This worked example begins with a three-helix minibinder of 75 residues, set against the lysine N-acyltransferase MbtK from an Actinomycetes bacterium. Every structure and every verdict on binding given here was computed; none was measured in a laboratory.

Target sequence (MbtK): MTDLRMETFDPVRDVEELHAWVVADRARFWMMQDHTVDEVREIYTWLHEQPTHHVWWVVEGEQRVALLQDYLPEADEVGEHYPVRPGDLGVHLMLAEGGARRPGFTAEVAAFGLEWCFAQPEVQRLVVEPDARNDKALARATRMGFTLGDVVQLSTKPAQLGFLTRETYEAWRSLAKNASA

Starting design: DEIIEFFKFVIRLIREFAKENPSLLSSSSFSSDTYDEAKEKFRELLKGFPLSEEERKNALNLFLYHQFGRPFPSN

The two are predicted to dock like this:
């Protein structure tokens, strides 16, 4: 059992830390490396107010180890590029720089994120859209059980669609539980 | 849902705006000046539509999020 939990992102409290994360070299695919703190604040303050998009910190102990964003694909550009289904939830994940606390840690954080998303009973399928040039993100999605779909051209990036159904996730989780028993 | 249909409408405007203004939105030329210029130019585009003040605010901020704040997974 992991000691991971979610904490709601609060733009009044947290924007300076988020800015430090997005300007770091690890965040080159986040596409905000040259933004000022005020620009990040403007974007994320508004985003925080929307019922269609949510931002969360993943925390272990006292340390933030990842940022997770979830969103309704039908309220986002990606939803114009594939047939959105009821129960689709879009997800972005950014890991902390130097956040590899132990072997397998990044996989633990990703698995926690999936578990948290599917703990919401209305979620039937996760949708990811990493930059098609981000080989590490694509490899992680495949290892976590995502099936890769089309590459679609979004206004800011070539995006590799990936999908993970609840049924596939639950089958994998069941196998993992049996293997550890 | 009315907010989802509004966002779909605005996303289509954003996509057309990006086609008409590729150099303004290029990541290789990003600066606070181009951020501000893009913001103002999109605001002027929105004046061509019968939107409420709240709808104009939301459309502009959705534009900023999509063009300048869209997160991508890190390694």
């Amino acid at each position: 059992m992991t000691d991971l939990r979610m904490e709601t992102f609060d733009p009044v409290r947290d924007v300076e830390e988020l800015h430090a994360w997005v300007v770091a070299d690890r965040a080159r695919f986040w596409m905000m490396q040259d933004h000022t703190v005020d620009e990040v604040r403007e974007i994320y303050t508004w985003l925080h107010e929307q019922p269609t998009h949510h931002v969360w910190w993943v925390v272990e102990g006292e340390q933030r180890v990842a940022l997770l964003q979830d969103y309704l694909p039908e309220a986002d550009e990606v939803g114009e590029h594939y047939p959105v289904r009821p129960g689709d939830l879009g997800v972005h994940l950014m890991l902390a720089e130097g956040g590899a606390r132990r072997p397998g840690f990044t996989a633990e954080v990703a698995a926690f994120g999936l578990e948290w998303c599917f703990a919401q009973p209305e979620v039937q399928r996760l949708v990811v859209e990493p930059d098609a040039r981000n080989d590490k993100a694509l490899a992680r999605a495949t290892r976590m059980g995502f099936t890769l779909g089309d590459v679609v051209q979004l206004s800011t990036k070539p995006a590799q669609l990936g999908f993970l159904t609840r049924e596939t996730y639950e089958a994998w989780r069941s196998l993992a539980k049996n293997a550890s028993a | 849902d009315e907010i989802i249909e509004f966002f779909k409408f605005v996303i289509r405007l954003i996509r057309e705006f990006a086609k008409e203004n590729p150099s303004l939105l290029s990541s290789s030329s990003f600066s606070s000046d181009t951020y501000d210029e893009a913001k103002e130019k999109f605001r002027e585009l929105l004046k061509g539509f019968p939107l409420s003040e709240e709808e104009r605010k939301n459309a502009l901020n959705l534009f900023l999020y999509h063009q300048f704040g869209r997160p991508f997974p890190s390694n």

In the starting model, helix 1 of the binder lay along an acidic stretch of the target. Its Ile4 and Lys8 packed against target Glu74, Ile11 against Asp76 and Glu77, and Arg12 paired with Glu80, while Phe7 sat against Trp46. Helix 2 offered Tyr35 and Lys39 to the target's Glu39 and Glu42. Helix 3 covered Trp46 and Ile43 with Asn61, Leu62 and Tyr65. Beyond it, a C-terminal tail, residues 70 to 75, ran past target residues Phe29, Trp30, His92, Pro130 and Lys157. Each variant below was built on the best design so far and compared with it.

## p.Phe72Lys + p.Pro73Leu

This variant changed two neighbours in the binder's tail, and the modelled interface improved, making it the best design so far. Phe72 had packed on target Phe29, Trp30, Met31 and Lys157. Lys72 kept only Phe29 but gained a salt bridge with Asp131. Leu73 held Pro73's contact with Pro130 and its backbone hydrogen bond to Asn134, and added Ala137. The new charge pairing probably helped, though the two replacements were not separated.

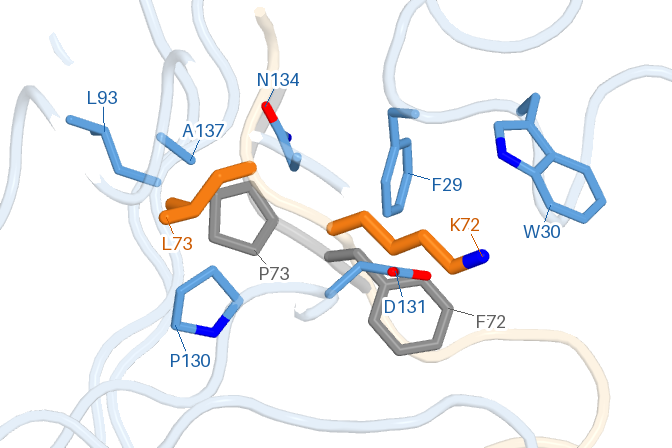
p.Phe72Lys + p.Pro73Leu, with the old side chains gray, the new ones orange and target residues, including Phe29, Pro130 and Asp131, blue. Dashes in these pictures mark polar contacts in a single prediction; a bond that most other predictions lack is treated as absent in the text.

## p.Ile4His

Here a hydrophobic residue of helix 1 became a polar one, and the modelled interface deteriorated badly; the replacement was dropped. His4 still packed on target Glu74, as Ile4 had. The losses lay around it: Ile3 no longer packed on Pro51, Phe7 on Trp46, or Lys8 on Glu74. Perhaps a polar side chain suited this position less well than a greasy one.

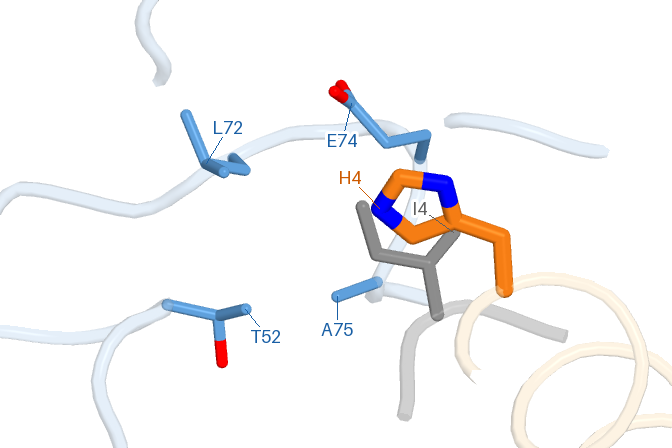
p.Ile4His beside target residues Thr52, Leu72, Glu74 and Ala75.

## p.Phe7Met + p.Arg12His

With two replacements in helix 1, the modelled interface deteriorated, and the earlier design was kept. Met7 still reached target Trp46 and Ala75, like Phe7 before it. His12, however, made no lasting contact where Arg12 had formed a salt bridge with Glu80, and Ile3 lost its packing on Pro51. The missing charge pair is a plausible cause, but the variant cannot divide the blame between positions 7 and 12.

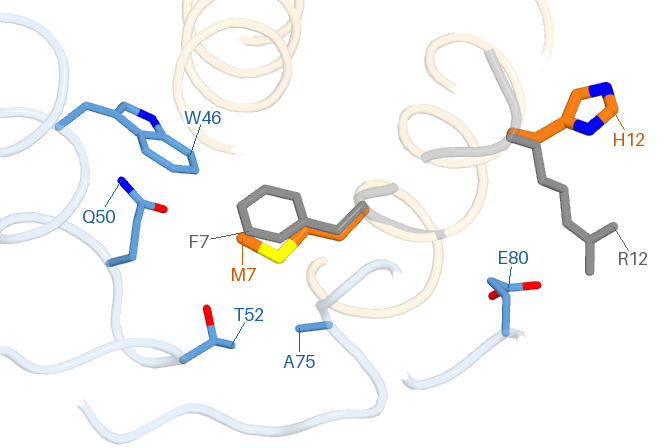
p.Phe7Met + p.Arg12His near target residues Trp46, Ala75 and Glu80.

## p.Lys72Pro

A single replacement returned to the tail, and it made the modelled interface deteriorate, so Lys72 stayed. Pro72 packed on target Phe29 and Trp30 but gave up the salt bridge with Asp131. New hydrogen bonds did appear nearby, from Leu73 to Leu93 and from Ser74 to Asn134 and Arg140, without rescuing the result. Proline's short, rigid ring may serve this position less well than a longer, flexible chain.

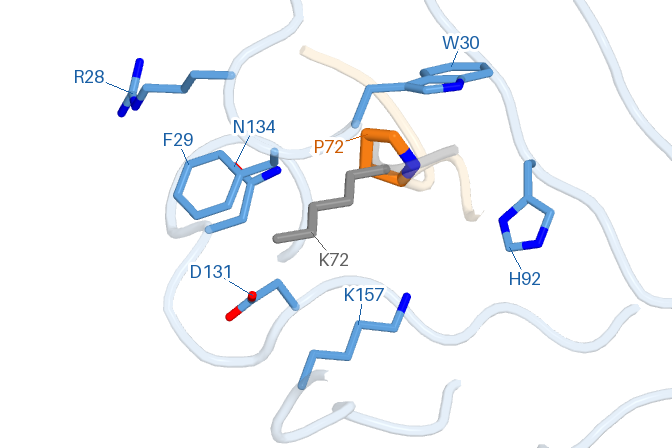
p.Lys72Pro with target residues Phe29, Trp30, Asp131 and Lys157 nearby.

## p.His66Phe

On helix 3, His66 faced the acidic pair Asp76 and Glu77 of the target. Once it was replaced by phenylalanine, the modelled interface deteriorated sharply, and His66 was retained. Phe66 packed on Asp76 but no longer on Glu77. A large, nonpolar ring is probably a poor companion for two acids.

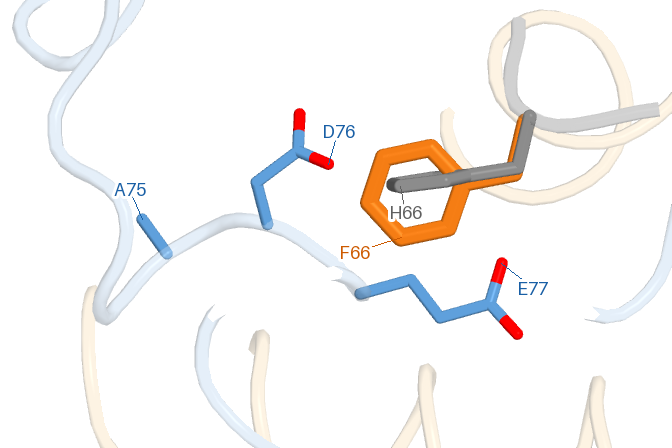
p.His66Phe facing target residues Ala75, Asp76 and Glu77.

## p.Lys39Asn + p.Asn61Ser + p.His66Phe

This variant joined the same phenylalanine to replacements on helices 2 and 3. The modelled interface again deteriorated heavily, and none of the three was carried forward. Lys39 had formed a salt bridge with target Glu42, Asn61 had packed on Trp46, and His66 had covered Asp76 and Glu77. The new complex was not predicted reliably enough to read contacts from. Phe66 had already been harmful alone, so little can be said about Asn39 or Ser61.

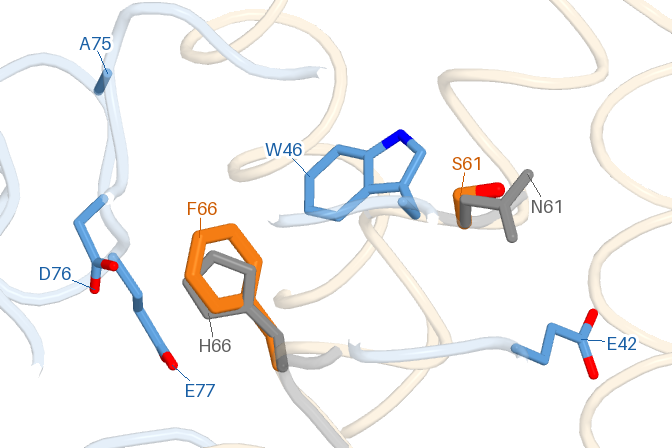
p.His66Phe and p.Asn61Ser, with target residues Glu42, Trp46, Asp76 and Glu77.

## p.Lys8Val + p.Ala18Pro + p.Pro71Asp

Two replacements in helix 1 were combined with one in the tail. The outcome was a modelled interface that deteriorated, leaving the best design so far in place. Val8 only grazed target Glu74 and Glu80, where Lys8 had packed on Glu74; residue 18 touched Ser155 lightly before and after. Asp71 exchanged packing on Gln69 and His92 for a salt bridge with Lys157, but came close to Glu129. Repulsion between those acids may have offset the gain, though three replacements share the result.

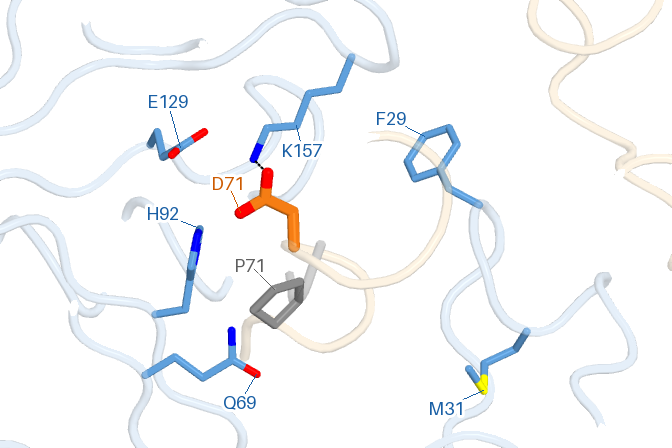
p.Pro71Asp among target residues Gln69, His92, Glu129 and Lys157.

## p.Ile4Lys + p.Leu73Pro

Position 4 was now given a positive charge, while position 73 went back to proline. The modelled interface deteriorated severely, and both replacements were discarded. Lys4 kept its packing on target Glu74 and even gained a salt bridge with it. Pro73 held Pro130 but lost Ala137 and the backbone hydrogen bond to Asn134. Evidently one added charge pair did not compensate for the variant's other costs, whichever position supplied them.

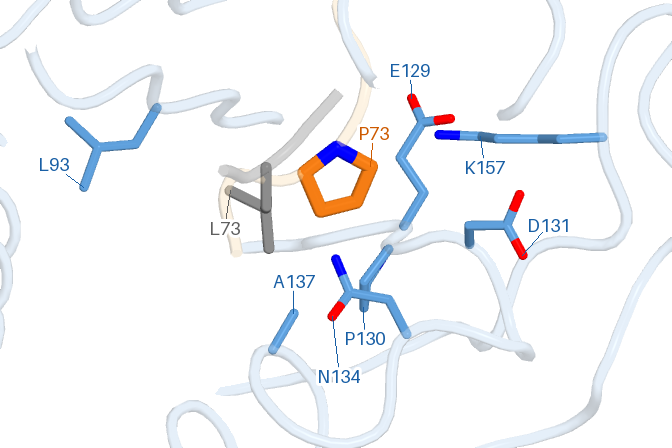
p.Leu73Pro by target residues Pro130, Asn134 and Ala137.

## p.His66Thr

A small polar residue took the place of His66, and the modelled interface improved. Thr66 therefore entered the best design so far. It packed on target Glu77 and released Asp76, while neighbouring binder residues made new hydrogen bonds: Arg15 to His81 and Tyr65 to Asp76. The small side chain may have left room for these partners, which a bulky ring would crowd.

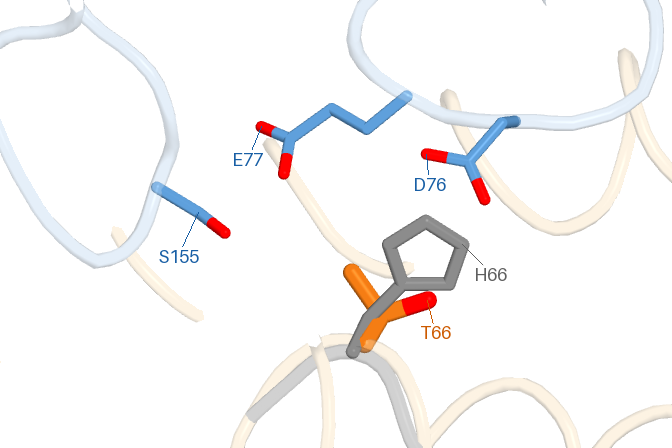
p.His66Thr with target residues Asp76, Glu77 and Ser155.

## p.Ile3Leu + p.Phe49Tyr + p.Leu73Ala

Three scattered positions changed together, the modelled interface improved, and all three replacements were carried forward. Leu3 packed on target Pro51 just as Ile3 had, and residue 49 had no lasting contact in either form. The visible change was in the tail. Ala73 gave up Leu93, Ala137 and the backbone hydrogen bond to Asn134, but paired backbone to backbone with Phe29 while still packing on Pro130. Its small size may have favoured that pairing, although the gain belongs to the trio.

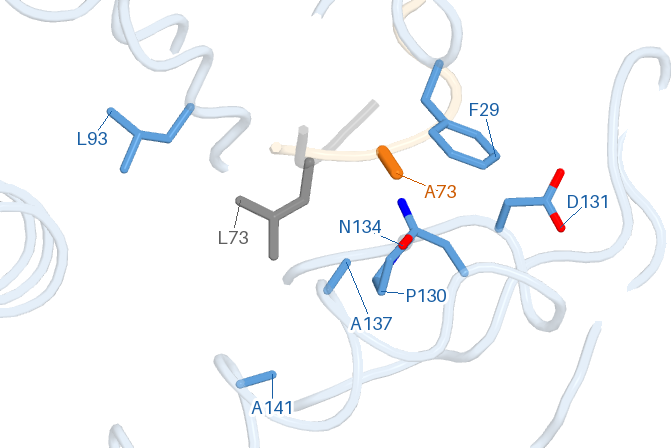
p.Leu73Ala near target residues Phe29, Leu93, Pro130 and Ala137.

## p.Gly69Glu

At the end of helix 3, a glycine became an acid. The modelled interface deteriorated, and Gly69 was kept. Glycine had made only light contact with target Met32, Ile43 and Tyr44, whereas Glu69 came close to Glu129, a like charge. The whole binder shifted in the model: Arg15 gained Glu80, but Phe30 left Asp34 and His35, and Ser32 lost its hydrogen bond to Glu39. Repulsion from Glu129 is a reasonable explanation.

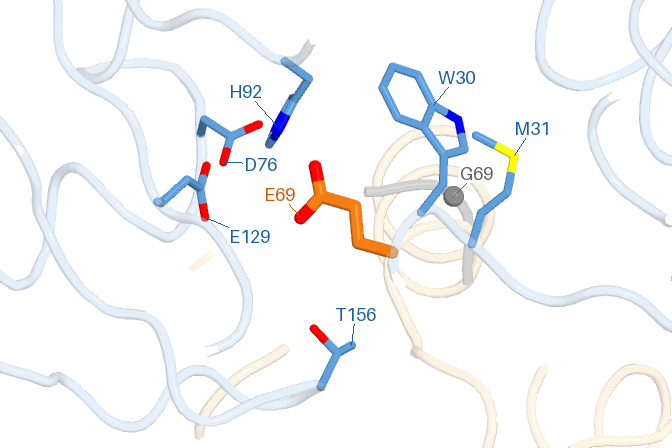
p.Gly69Glu, the old binder laid onto the new pose, with target residues including Trp30, Asp76 and Glu129.

## p.Asn61Tyr + p.Ala73Leu

A larger side chain on helix 3 was paired with the return of leucine to the tail, and the modelled interface deteriorated; neither replacement was kept. Tyr61 packed on target Trp46, as Asn61 had, and also on Glu42. Leu73 recovered Leu93, Ala137 and the backbone hydrogen bond to Asn134, but lost the backbone pairing with Phe29. Leu64 also let go of Glu42. From this variant alone, the two effects could not be told apart.

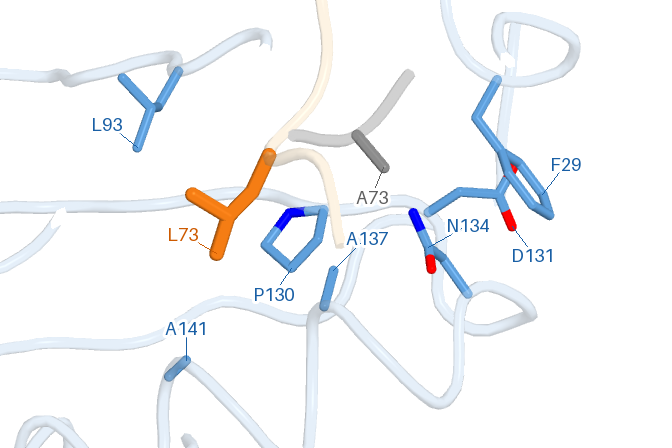
p.Ala73Leu beside target residues Phe29, Leu93, Asn134 and Ala137.

## p.Phe30Ile + p.Leu64Arg

One replacement lay in the loop before helix 2, the other on helix 3. Together they left the modelled interface much deteriorated, and the best design so far was unchanged. Phe30 had packed on target Asp34 and His35; Ile30 held neither. Arg64 gained a salt bridge with Glu42, yet Tyr35 lost its contacts with Glu39 and Glu42. Losing the aromatic ring at position 30 may have mattered, but Arg64 cannot be cleared.

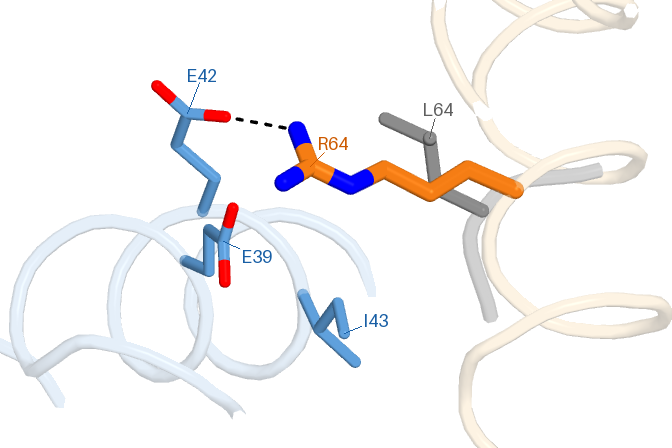
p.Leu64Arg among target residues Glu39, Glu42 and Ile43.

## p.Arg15Ser + p.Lys72Leu

Two positively charged residues were replaced by uncharged ones, and the modelled interface was essentially unchanged, so the earlier design was retained. Arg15 had by then only brushed target Glu77 and His81, and Ser15 made no lasting contact. Leu72 packed on Phe29, Met31, Asp131 and Lys157, and kept backbone hydrogen bonds with Asp131 and Lys157. Those retained contacts may explain why losing the charge cost so little.

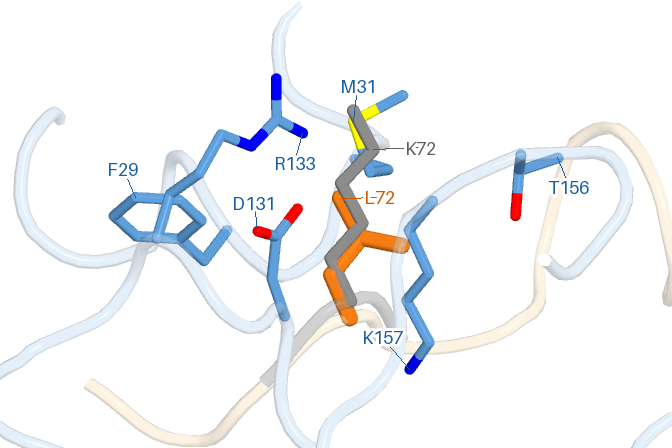
p.Lys72Leu with target residues Phe29, Met31, Asp131 and Lys157.

## p.Asn61Tyr

Tested alone, this replacement left the modelled interface about where it was, and Asn61 remained. Tyr61 packed on target Trp46 and Glu42 and formed a hydrogen bond to Glu42. Against that, Leu64 lost Glu42 and Tyr65 lost its hydrogen bond to Asp76, so gains and losses may have cancelled. The comparison also throws light on the earlier pairing with Leu73: since Tyr61 alone was neutral, leucine at 73 was the likelier source of that decline.

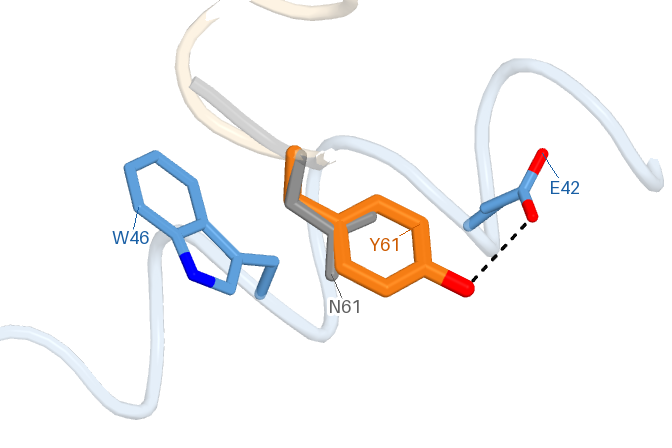
p.Asn61Tyr against target residues Glu42 and Trp46.

## The final design

The best design overall was the one carrying p.Ile3Leu, p.Phe49Tyr, p.His66Thr, p.Phe72Lys and p.Pro73Ala relative to the start. Its modelled interface was far better than that of the starting design.

Final design: DELIEFFKFVIRLIREFAKENPSLLSSSSFSSDTYDEAKEKFRELLKGYPLSEEERKNALNLFLYTQFGRPKASN

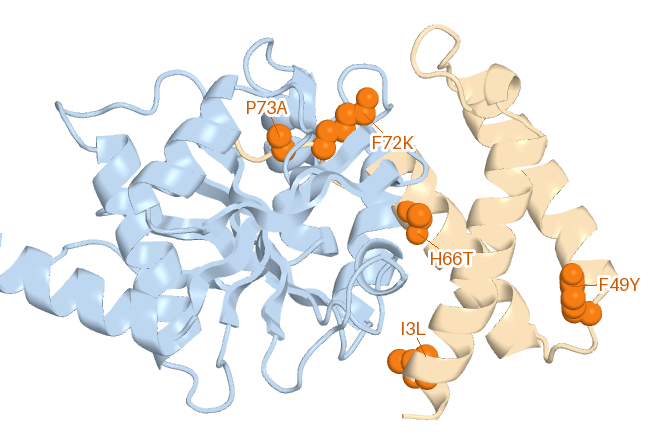
The whole final complex, with the target pale blue, the binder pale orange and the side chains that differ from the start shown as orange spheres.

## What this target wants from a binder

The predictions favor a hydrophobic residue at position 4, beside target Glu74: histidine failed there alone, and lysine failed in company. Position 66, facing Asp76 and Glu77, favors a small polar side chain such as threonine over phenylalanine, with histidine between them. Position 69 is best left as glycine, since an acid there approached Glu129.

In the tail, position 73 seems to favor alanine, which keeps Pro130 and pairs with Phe29 through the backbone. Position 72 tolerates lysine and probably leucine, but not proline. Position 61, on Trp46, accepts asparagine or tyrosine.

Other lessons are less certain because replacements came together. Arg12 opposite Glu80, Phe30 against Asp34 and His35, and Leu64 by Glu42 are sensible to keep, as is Pro71 near His92. The target's many acids invite positive charge, yet new salt bridges at positions 4 and 64 came in variants that fared much worse. The predictions favor preserving the existing packing first, and adding charge only where it costs none of it.